The target is a phage tail assembly protein from Zooshikellaceae, possibly a single domain of it. The binding site spans an N-terminal strand, a short central helix and the C-terminal helix. The binder is an antibody Fv.

Target sequence: MTTLNTVELKEPITRGKKTLDKISLREPRAGELRGLELMSIVRMDVNSLRILLPRISELNANEVDQLHPADLTKLASEITVFLAG

Starting design: VH: QVQLVQSGAEVKKPGASVKVSCRASGYNIADFANSWVRQAPGQGLEWMGWIRRSFGLTDYSQKLQGRVTMTTDTSTNTVYMELRTLQSDDTAVYYCARLVFPRPGMTPEQAKNVWGQGTTVTVSS VL: DVVMTQSPLSLPVTLGQPASISCRSSQSLALGGGDSLLNWFQQGPGQSPRRLIYKGSNRASGVPDRFSGSGSGTDFTLKISRVEAEDVGVYYCMQLLGGRRTFGGGTKVEIK

Structure prediction before any mutation:
Amino acid sequence: MTTLNTVELKEPITRGKKTLDKISLREPRAGELRGLELMSIVRMDVNSLRILLPRISELNANEVDQLHPADLTKLASEITVFLAG
Amino acid sequence: QVQLVQSGAEVKKPGASVKVSCRASGYNIADFANSWVRQAPGQGLEWMGWIRRSFGLTDYSQKLQGRVTMTTDTSTNTVYMELRTLQSDDTAVYYCARLVFPRPGMTPEQAKNVWGQGTTVTVSS
Amino acid sequence: DVVMTQSPLSLPVTLGQPASISCRSSQSLALGGGDSLLNWFQQGPGQSPRRLIYKGSNRASGVPDRFSGSGSGTDFTLKISRVEAEDVGVYYCMQLLGGRRTFGGGTKVEIK
């Protein structure tokens, strides 16, 4: 399993009694990208990221909704760096 | 050995277009993004954009959006950059480059950045 | 776009002395674990640029250990511990936040 660079969250999120402060993304495959426009990911479209991130990480959609915008941007940048080589 | 070789110098008049080629060897251009960077005389580096053939993606600098087109020819392993409606301030050396941001699992060769030798484009009336 | 600001624009240095180059971004480039969405490039006179530092602090293959990168968030520094004659040239930072890249304005290192 190929992973992208790990992102440390500026504002960790709570999952029950534990805290998520680091997110590791898997390299997206065609299956995870289904239904998404890649250029929307590059442009950091929030709806597209909300769909993609649960498919390639431990986050669920509600947890994506809790992300600080700066953290969402860092996660999106890791995907974009992969797409841009 | 990874290498990028660019087409030769060009002299153009204002209003014309230029298309610079960049032929890759030692890797398949479809598998990496290919970037273009220019440098006007005595000035700094200016990122122009990138193209990733395998994903059908391009992204251009906001300044050049609408004037620049990047394309590939996978049969000759060549990337092209076309800049239209040239003006004198487009006079520059134009570089192609493979600019890789390393990820876990990349080999050293996959993570290597490579630059072409540059192509001088002079725009004069 | 993310704005990258370098200082100084020109840095005359005596051979064997340290040099320090600053780069500031308008947005945080931090990834975590000490890594950042930032690279440093070196361009010798008449040459194509080459990558010197990646992810803010990691030396590229073949780069001498007198070069080091550091920084966090929005403020980054490239240091040369002892400047040598071959270090003459212009140094650029570049951000990789999102799809569009931007270079800093450059810092010209000269021997005085």

Binder residues carry H: (heavy) or L: (light), and target residues have no prefix. Numbering is sequential along each chain, not by an antibody scheme. All structures and binding outcomes are computed, not measured.

## Mutant 1

From what the model says, H:p.Leu57Asn with L:p.Leu31Thr likely diminishes binding greatly. H:Leu57 in CDR-H2 rests on Leu38, Met39 and Leu83, while L:Leu31 in CDR-L1 touches Glu78 and shares a backbone hydrogen bond with Glu8. Polar replacements may sacrifice hydrophobic packing, but the mutant cannot be placed reliably. The starting design stays.

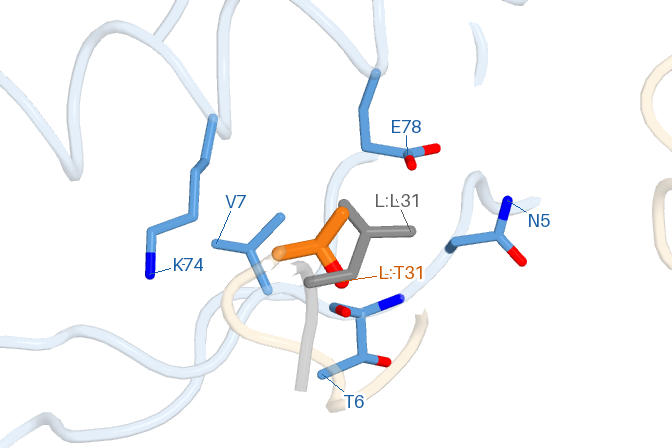
L:p.Leu31Thr laid onto the earlier pose near Val7, Lys74 and Glu78, with the old side chain gray, the new orange and target residues blue. These views use one predicted model apiece and draw its polar contacts as dashes; the discussion ignores those that don't recur across predictions.

## Mutant 2

Binding after L:p.Gly32Ala and L:p.Leu96Phe is tentatively predicted to improve. Where glycine only grazes Glu8, L:Ala32 meets Val7 and hydrogen-bonds to Glu78 through its backbone. In CDR-L3, L:Phe96 extends leucine's contact with Val81 to Thr80, Ala84 and Gly85. The added packing plausibly outweighs the heavy-chain contacts lost, and both mutations are kept.

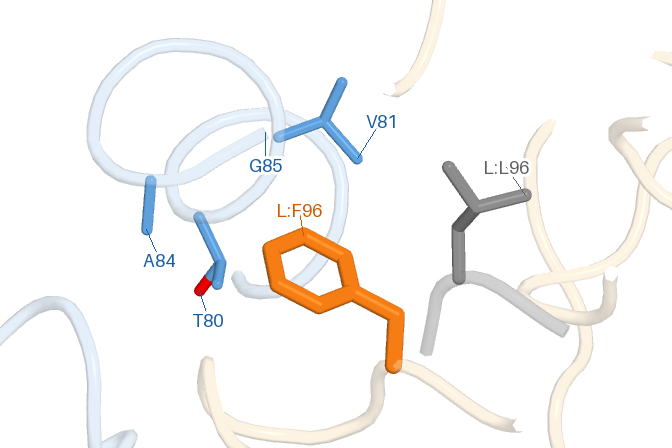
L:p.Leu96Phe with Thr80, Val81, Ala84 and Gly85.

## Mutant 3

As far as predicted binding goes, combining H:p.Ala33Ser, H:p.Thr58Ile and L:p.Arg101Tyr is beneficial. In CDR-H1, H:Ser33 turns a faint contact into a hydrogen bond with the Ala84 backbone. L:Tyr101 gives up arginine's bond to that backbone and finds no steady partner, while H:Ile58, like threonine, only brushes Met39. The contacts do not clearly explain the gain. All three carry forward.

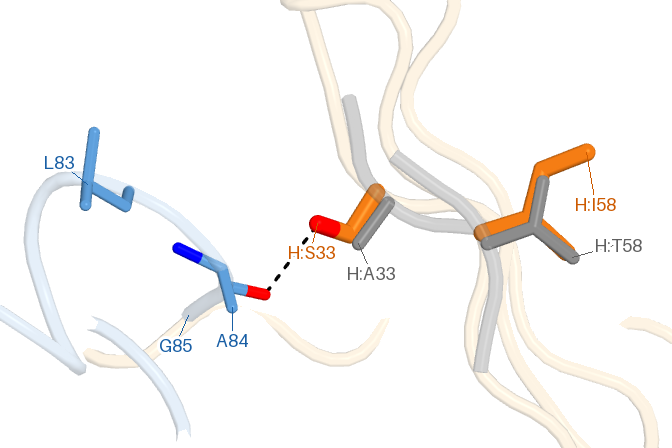
H:p.Ala33Ser and H:p.Thr58Ile with Leu83, Ala84 and Gly85.

## Mutant 4

For the binder carrying H:p.Ile58Glu and H:p.Phe101Lys, predicted association is strongly disfavored relative to the best design so far. H:Glu58 remains peripheral, and H:Lys101 in CDR-H3 still lies against Val81. Contacts change little, but a charge replacing an aromatic ring beside a nonpolar residue may be costly.

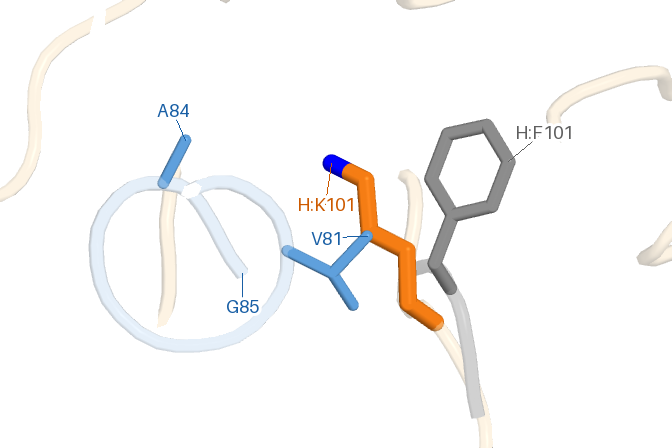
H:p.Phe101Lys with Val81, Ala84 and Gly85.

## Mutant 5

The L:p.Leu31Ala, L:p.Gly33Asn mutant will presumably bind more weakly in the model than the best design so far. Alanine seems too short to keep leucine's packing on Ser77 and Glu78. L:Asn33 loses glycine's backbone bond to Glu8, and neighboring L:Ala32 loses its bond to Glu78, suggesting a loosened CDR-L1.

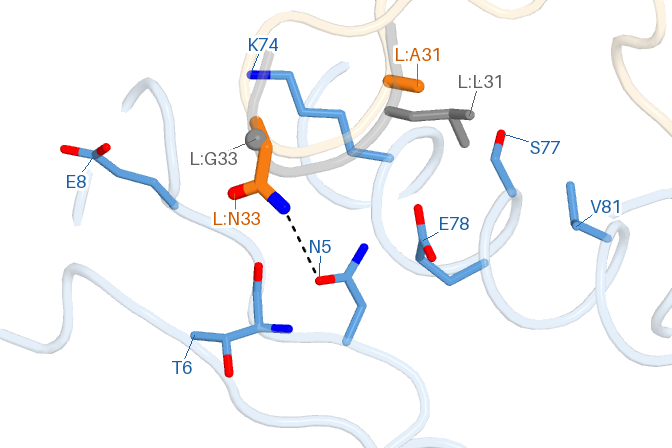
L:p.Leu31Ala and L:p.Gly33Asn with Asn5, Thr6, Glu8, Ser77 and Glu78.

## Mutant 6

According to the model, H:p.Leu57Tyr, L:p.Gly99Ala and L:p.Arg100Glu together likely diminish binding greatly. Glutamate could in principle relieve the repulsion between L:Arg100 and Arg43, but no dependable pose emerges. Tyrosine may fit the Leu38–Met39 patch poorly, or alanine may disturb CDR-L3 near Val42 and Thr80.

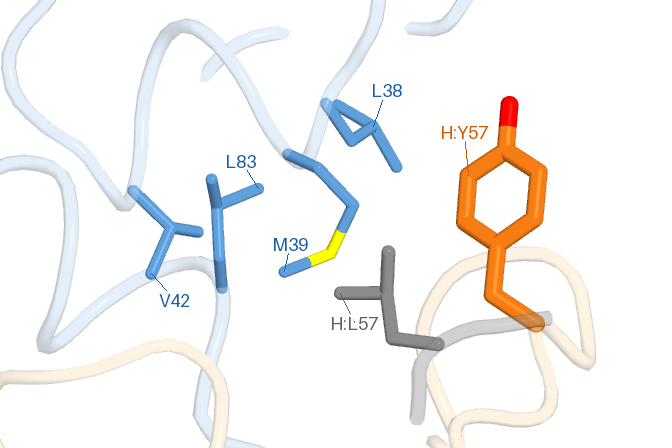
H:p.Leu57Tyr with Leu38, Met39, Val42 and Leu83.

## Mutant 7

Binding after H:p.Arg103Trp and L:p.Phe96Trp is tentatively predicted to fall sharply. H:Trp103 retains Val81 and Phe82 and adds Gly85, while L:Trp96 retains Ala84 and Gly85 and adds Val81. These contacts do not explain the drop. Two bulky rings may crowd the helix end, and tryptophan cannot form the salt bridge to Glu27 that H:Arg103 makes in the starting design.

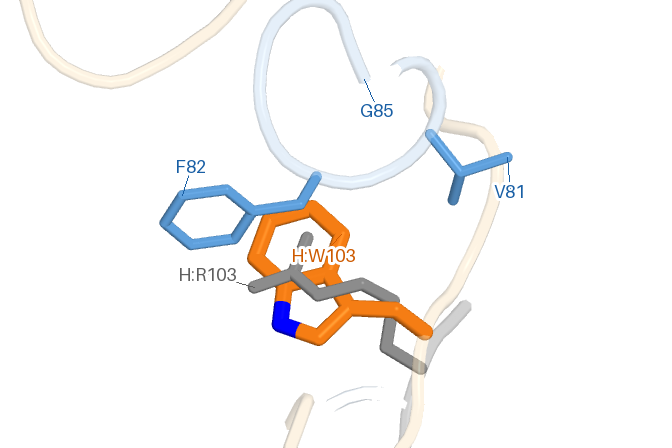
H:p.Arg103Trp with Val81, Phe82 and Gly85.

## Mutant 8

For predicted binding, H:p.Arg52Val with L:p.Phe96Val is highly detrimental. Valine cannot replace the hydrogen bonds from H:Arg52 in CDR-H2 to the Phe82 and Leu83 backbone, although H:Arg53 picks up Phe82. L:Val96 loses Ala84 and Gly85 and only skims Val81. Both side chains appear too short.

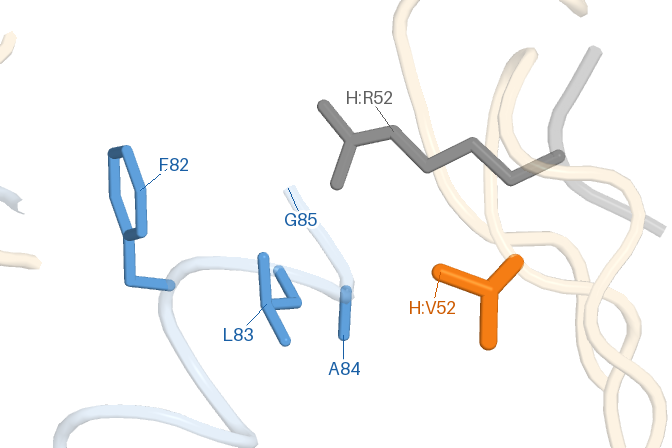
H:p.Arg52Val with Phe82, Leu83, Ala84 and Gly85.

## Mutant 9

With L:p.Gly98Ser and L:p.Gly99Asp, modelled association is strongly disfavored relative to the best design so far. Both CDR-L3 glycines sit loosely near Val42 and Thr80. L:Ser98 makes no lasting contact, and L:Asp99 puts a charge against nonpolar Val42. L:Phe96 also loses Ala84, so the loop may depend on glycine's flexibility.

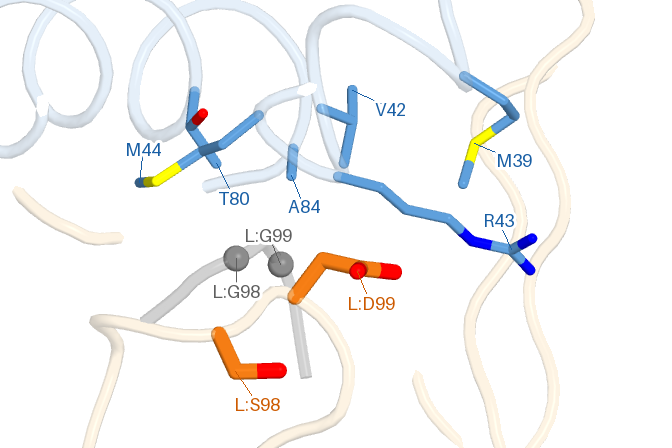
L:p.Gly98Ser and L:p.Gly99Asp with Val42, Arg43, Met44 and Thr80.

## Mutant 10

The H:p.Arg52Lys, H:p.Phe101Trp mutant is expected to bind more strongly than the best design so far. H:Lys52 keeps the hydrogen bond to the Leu83 backbone but drops Phe82, and the ring at H:101 shifts its contact from Val81 to Gly85. A positive donor suits a helix's exposed C-terminal carbonyls, and tryptophan may cover the end better, though neither is tested alone. Both are adopted.

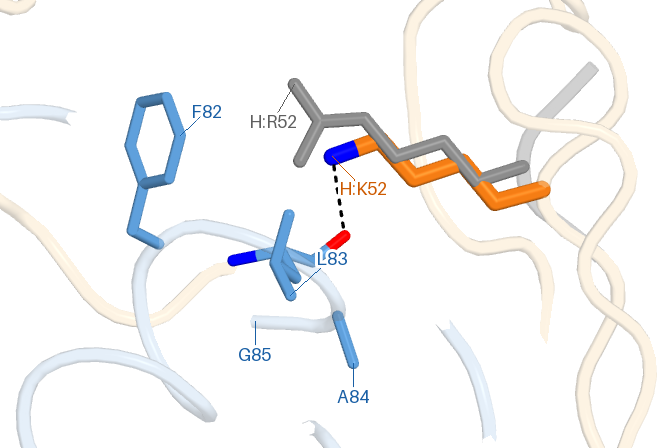
H:p.Arg52Lys with Phe82, Leu83, Ala84 and Gly85.

## Mutant 11

From what the model says, combining H:p.Phe55Leu, H:p.Leu57Met and L:p.Leu37Phe likely has little effect on binding. All keep their contacts and add more: H:Leu55 reaches Leu38, H:Met57 reaches Leu83 and Ala84, and L:Phe37 in CDR-L1 extends from Ser77 to Thr80 and Val81. These hydrophobic swaps seem tolerated as a set, but are not kept.

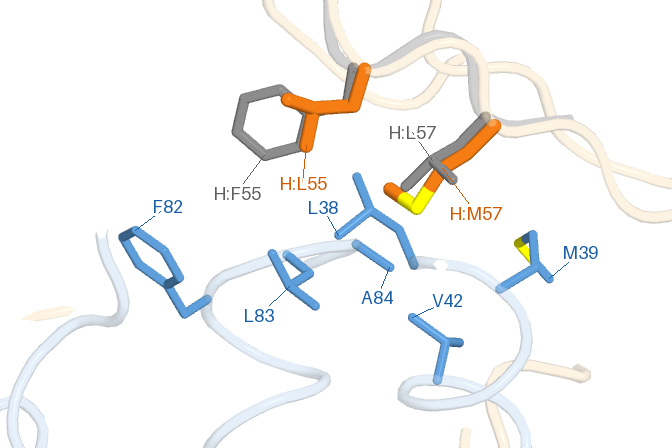
H:p.Phe55Leu and H:p.Leu57Met with Leu38, Met39, Leu83 and Ala84.

## Mutant 12

Binding after L:p.Ala32Leu and L:p.Gly99Ser is tentatively predicted to be much reduced. L:Leu32 adds Thr6 to alanine's contacts with Asn5 and Val7, but its backbone bond to Glu78 disappears, as does L:Leu31's packing there. The larger side chain may push CDR-L1 off the helix. L:Ser99 presses on Val42, which glycine only grazes, and could also contribute.

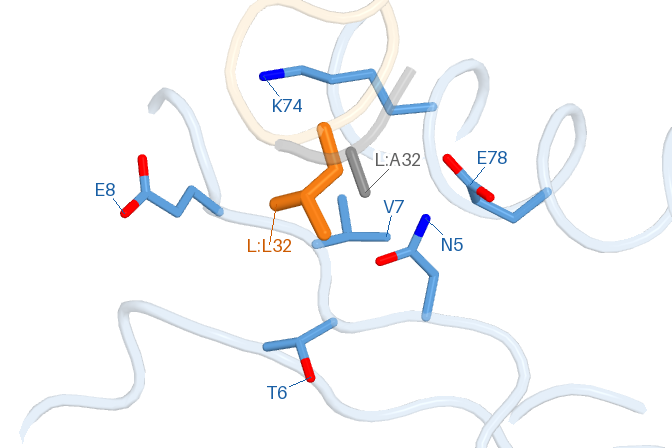
L:p.Ala32Leu with Asn5, Thr6, Val7 and Glu78.

## Mutant 13

As far as modelled binding goes, H:p.Leu57Trp with L:p.Leu37Ile is very detrimental. H:Trp57 keeps Met39 but exchanges Leu38 for Val42 and Leu83, and L:Ile37 trades Ser77 for Val81. H:Trp50 loses Met39, and both H:Trp101 and L:Phe96 stop packing on Gly85, suggesting that the new shapes unsettle their neighbors.

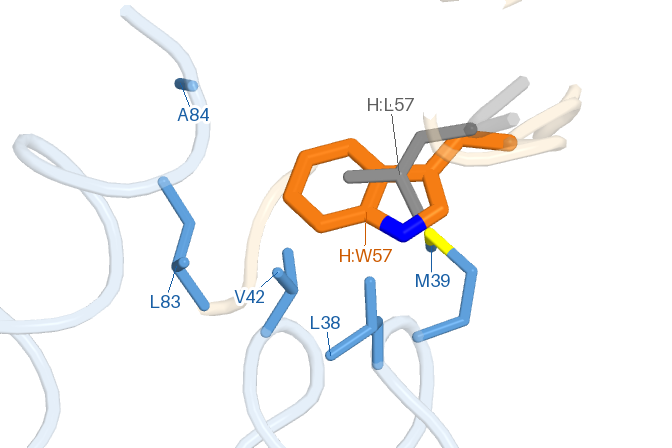
H:p.Leu57Trp with Leu38, Met39, Val42 and Leu83.

## Mutant 14

For the binder carrying H:p.Ser33Tyr and L:p.Gly99Arg, predicted association is far less favorable than for the best design so far. The binder's placement is too uncertain to assign contacts. Tyrosine may not fit where serine bonds to Ala84, and arginine brings bulk and positive charge near Val42 and Arg43.

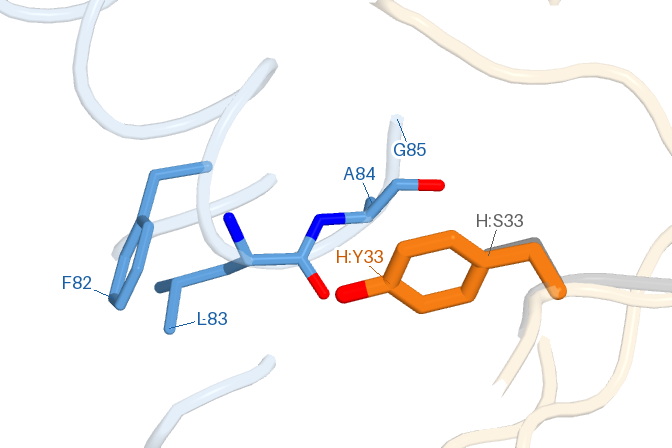
H:p.Ser33Tyr laid onto the earlier pose with Phe82, Leu83, Ala84 and Gly85.

## Mutant 15

The H:p.Leu57Val, L:p.Leu31Tyr mutant is expected to bind much more weakly than the best design so far. H:Val57 still touches Leu38 and Met39, and L:Tyr31 adds Val81 to Ser77 and Glu78. However, L:Ala32 loses Val7 and its bond to Glu78, and L:Leu37 loses Ser77, so the ring may displace CDR-L1.

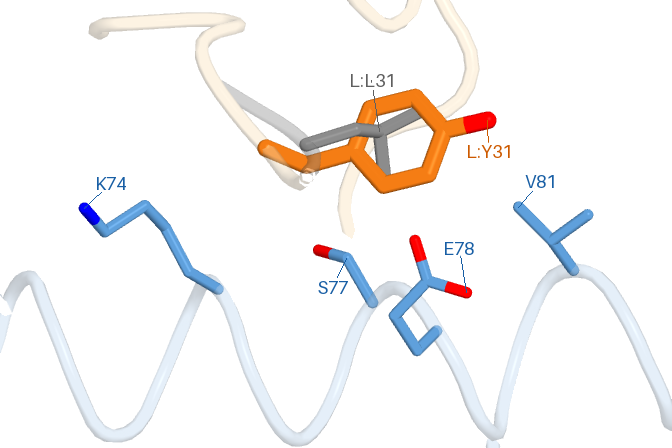
L:p.Leu31Tyr with Lys74, Ser77, Glu78 and Val81.

## What the target favors

The best design overall is mutant 10, which includes the mutations of mutants 2 and 3. It has a confidently modelled interface and is predicted to bind far better than the start.

Final design: VH: QVQLVQSGAEVKKPGASVKVSCRASGYNIADFSNSWVRQAPGQGLEWMGWIKRSFGLIDYSQKLQGRVTMTTDTSTNTVYMELRTLQSDDTAVYYCARLVWPRPGMTPEQAKNVWGQGTTVTVSS VL: DVVMTQSPLSLPVTLGQPASISCRSSQSLALAGGDSLLNWFQQGPGQSPRRLIYKGSNRASGVPDRFSGSGSGTDFTLKISRVEAEDVGVYYCMQFLGGRYTFGGGTKVEIK

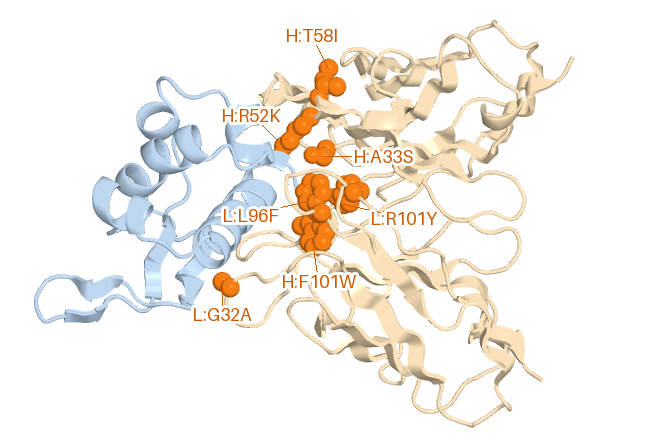
The final complex, with the target pale blue, the binder pale orange and side chains differing from the start as orange spheres.

Because every mutant combines changes, these preferences are inferences. At the target's C-terminal helix, the predictions favor backbone hydrogen bonds from a small donor at H:33 and a long, positive one at H:52, with aromatic packing from H:Trp50, H:Trp101 and L:Phe96.

Around Leu38 and Met39, they favor leucine or methionine at H:57, beside a hydrophobic H:55. CDR-L1 fares best with L:Leu31 on Ser77 and Glu78, and a small L:Ala32 whose backbone reaches Glu78. The final model also has salt bridges from H:Asp59 to Arg43 and from H:Arg103 to Glu27.

The predictions argue against replacing L:Gly99, putting lysine at H:101, or placing polar, aromatic or beta-branched residues at H:57. They also discourage extra bulk at H:33, L:31, L:32 and L:96, where a larger side chain may gain contacts while spoiling the fit.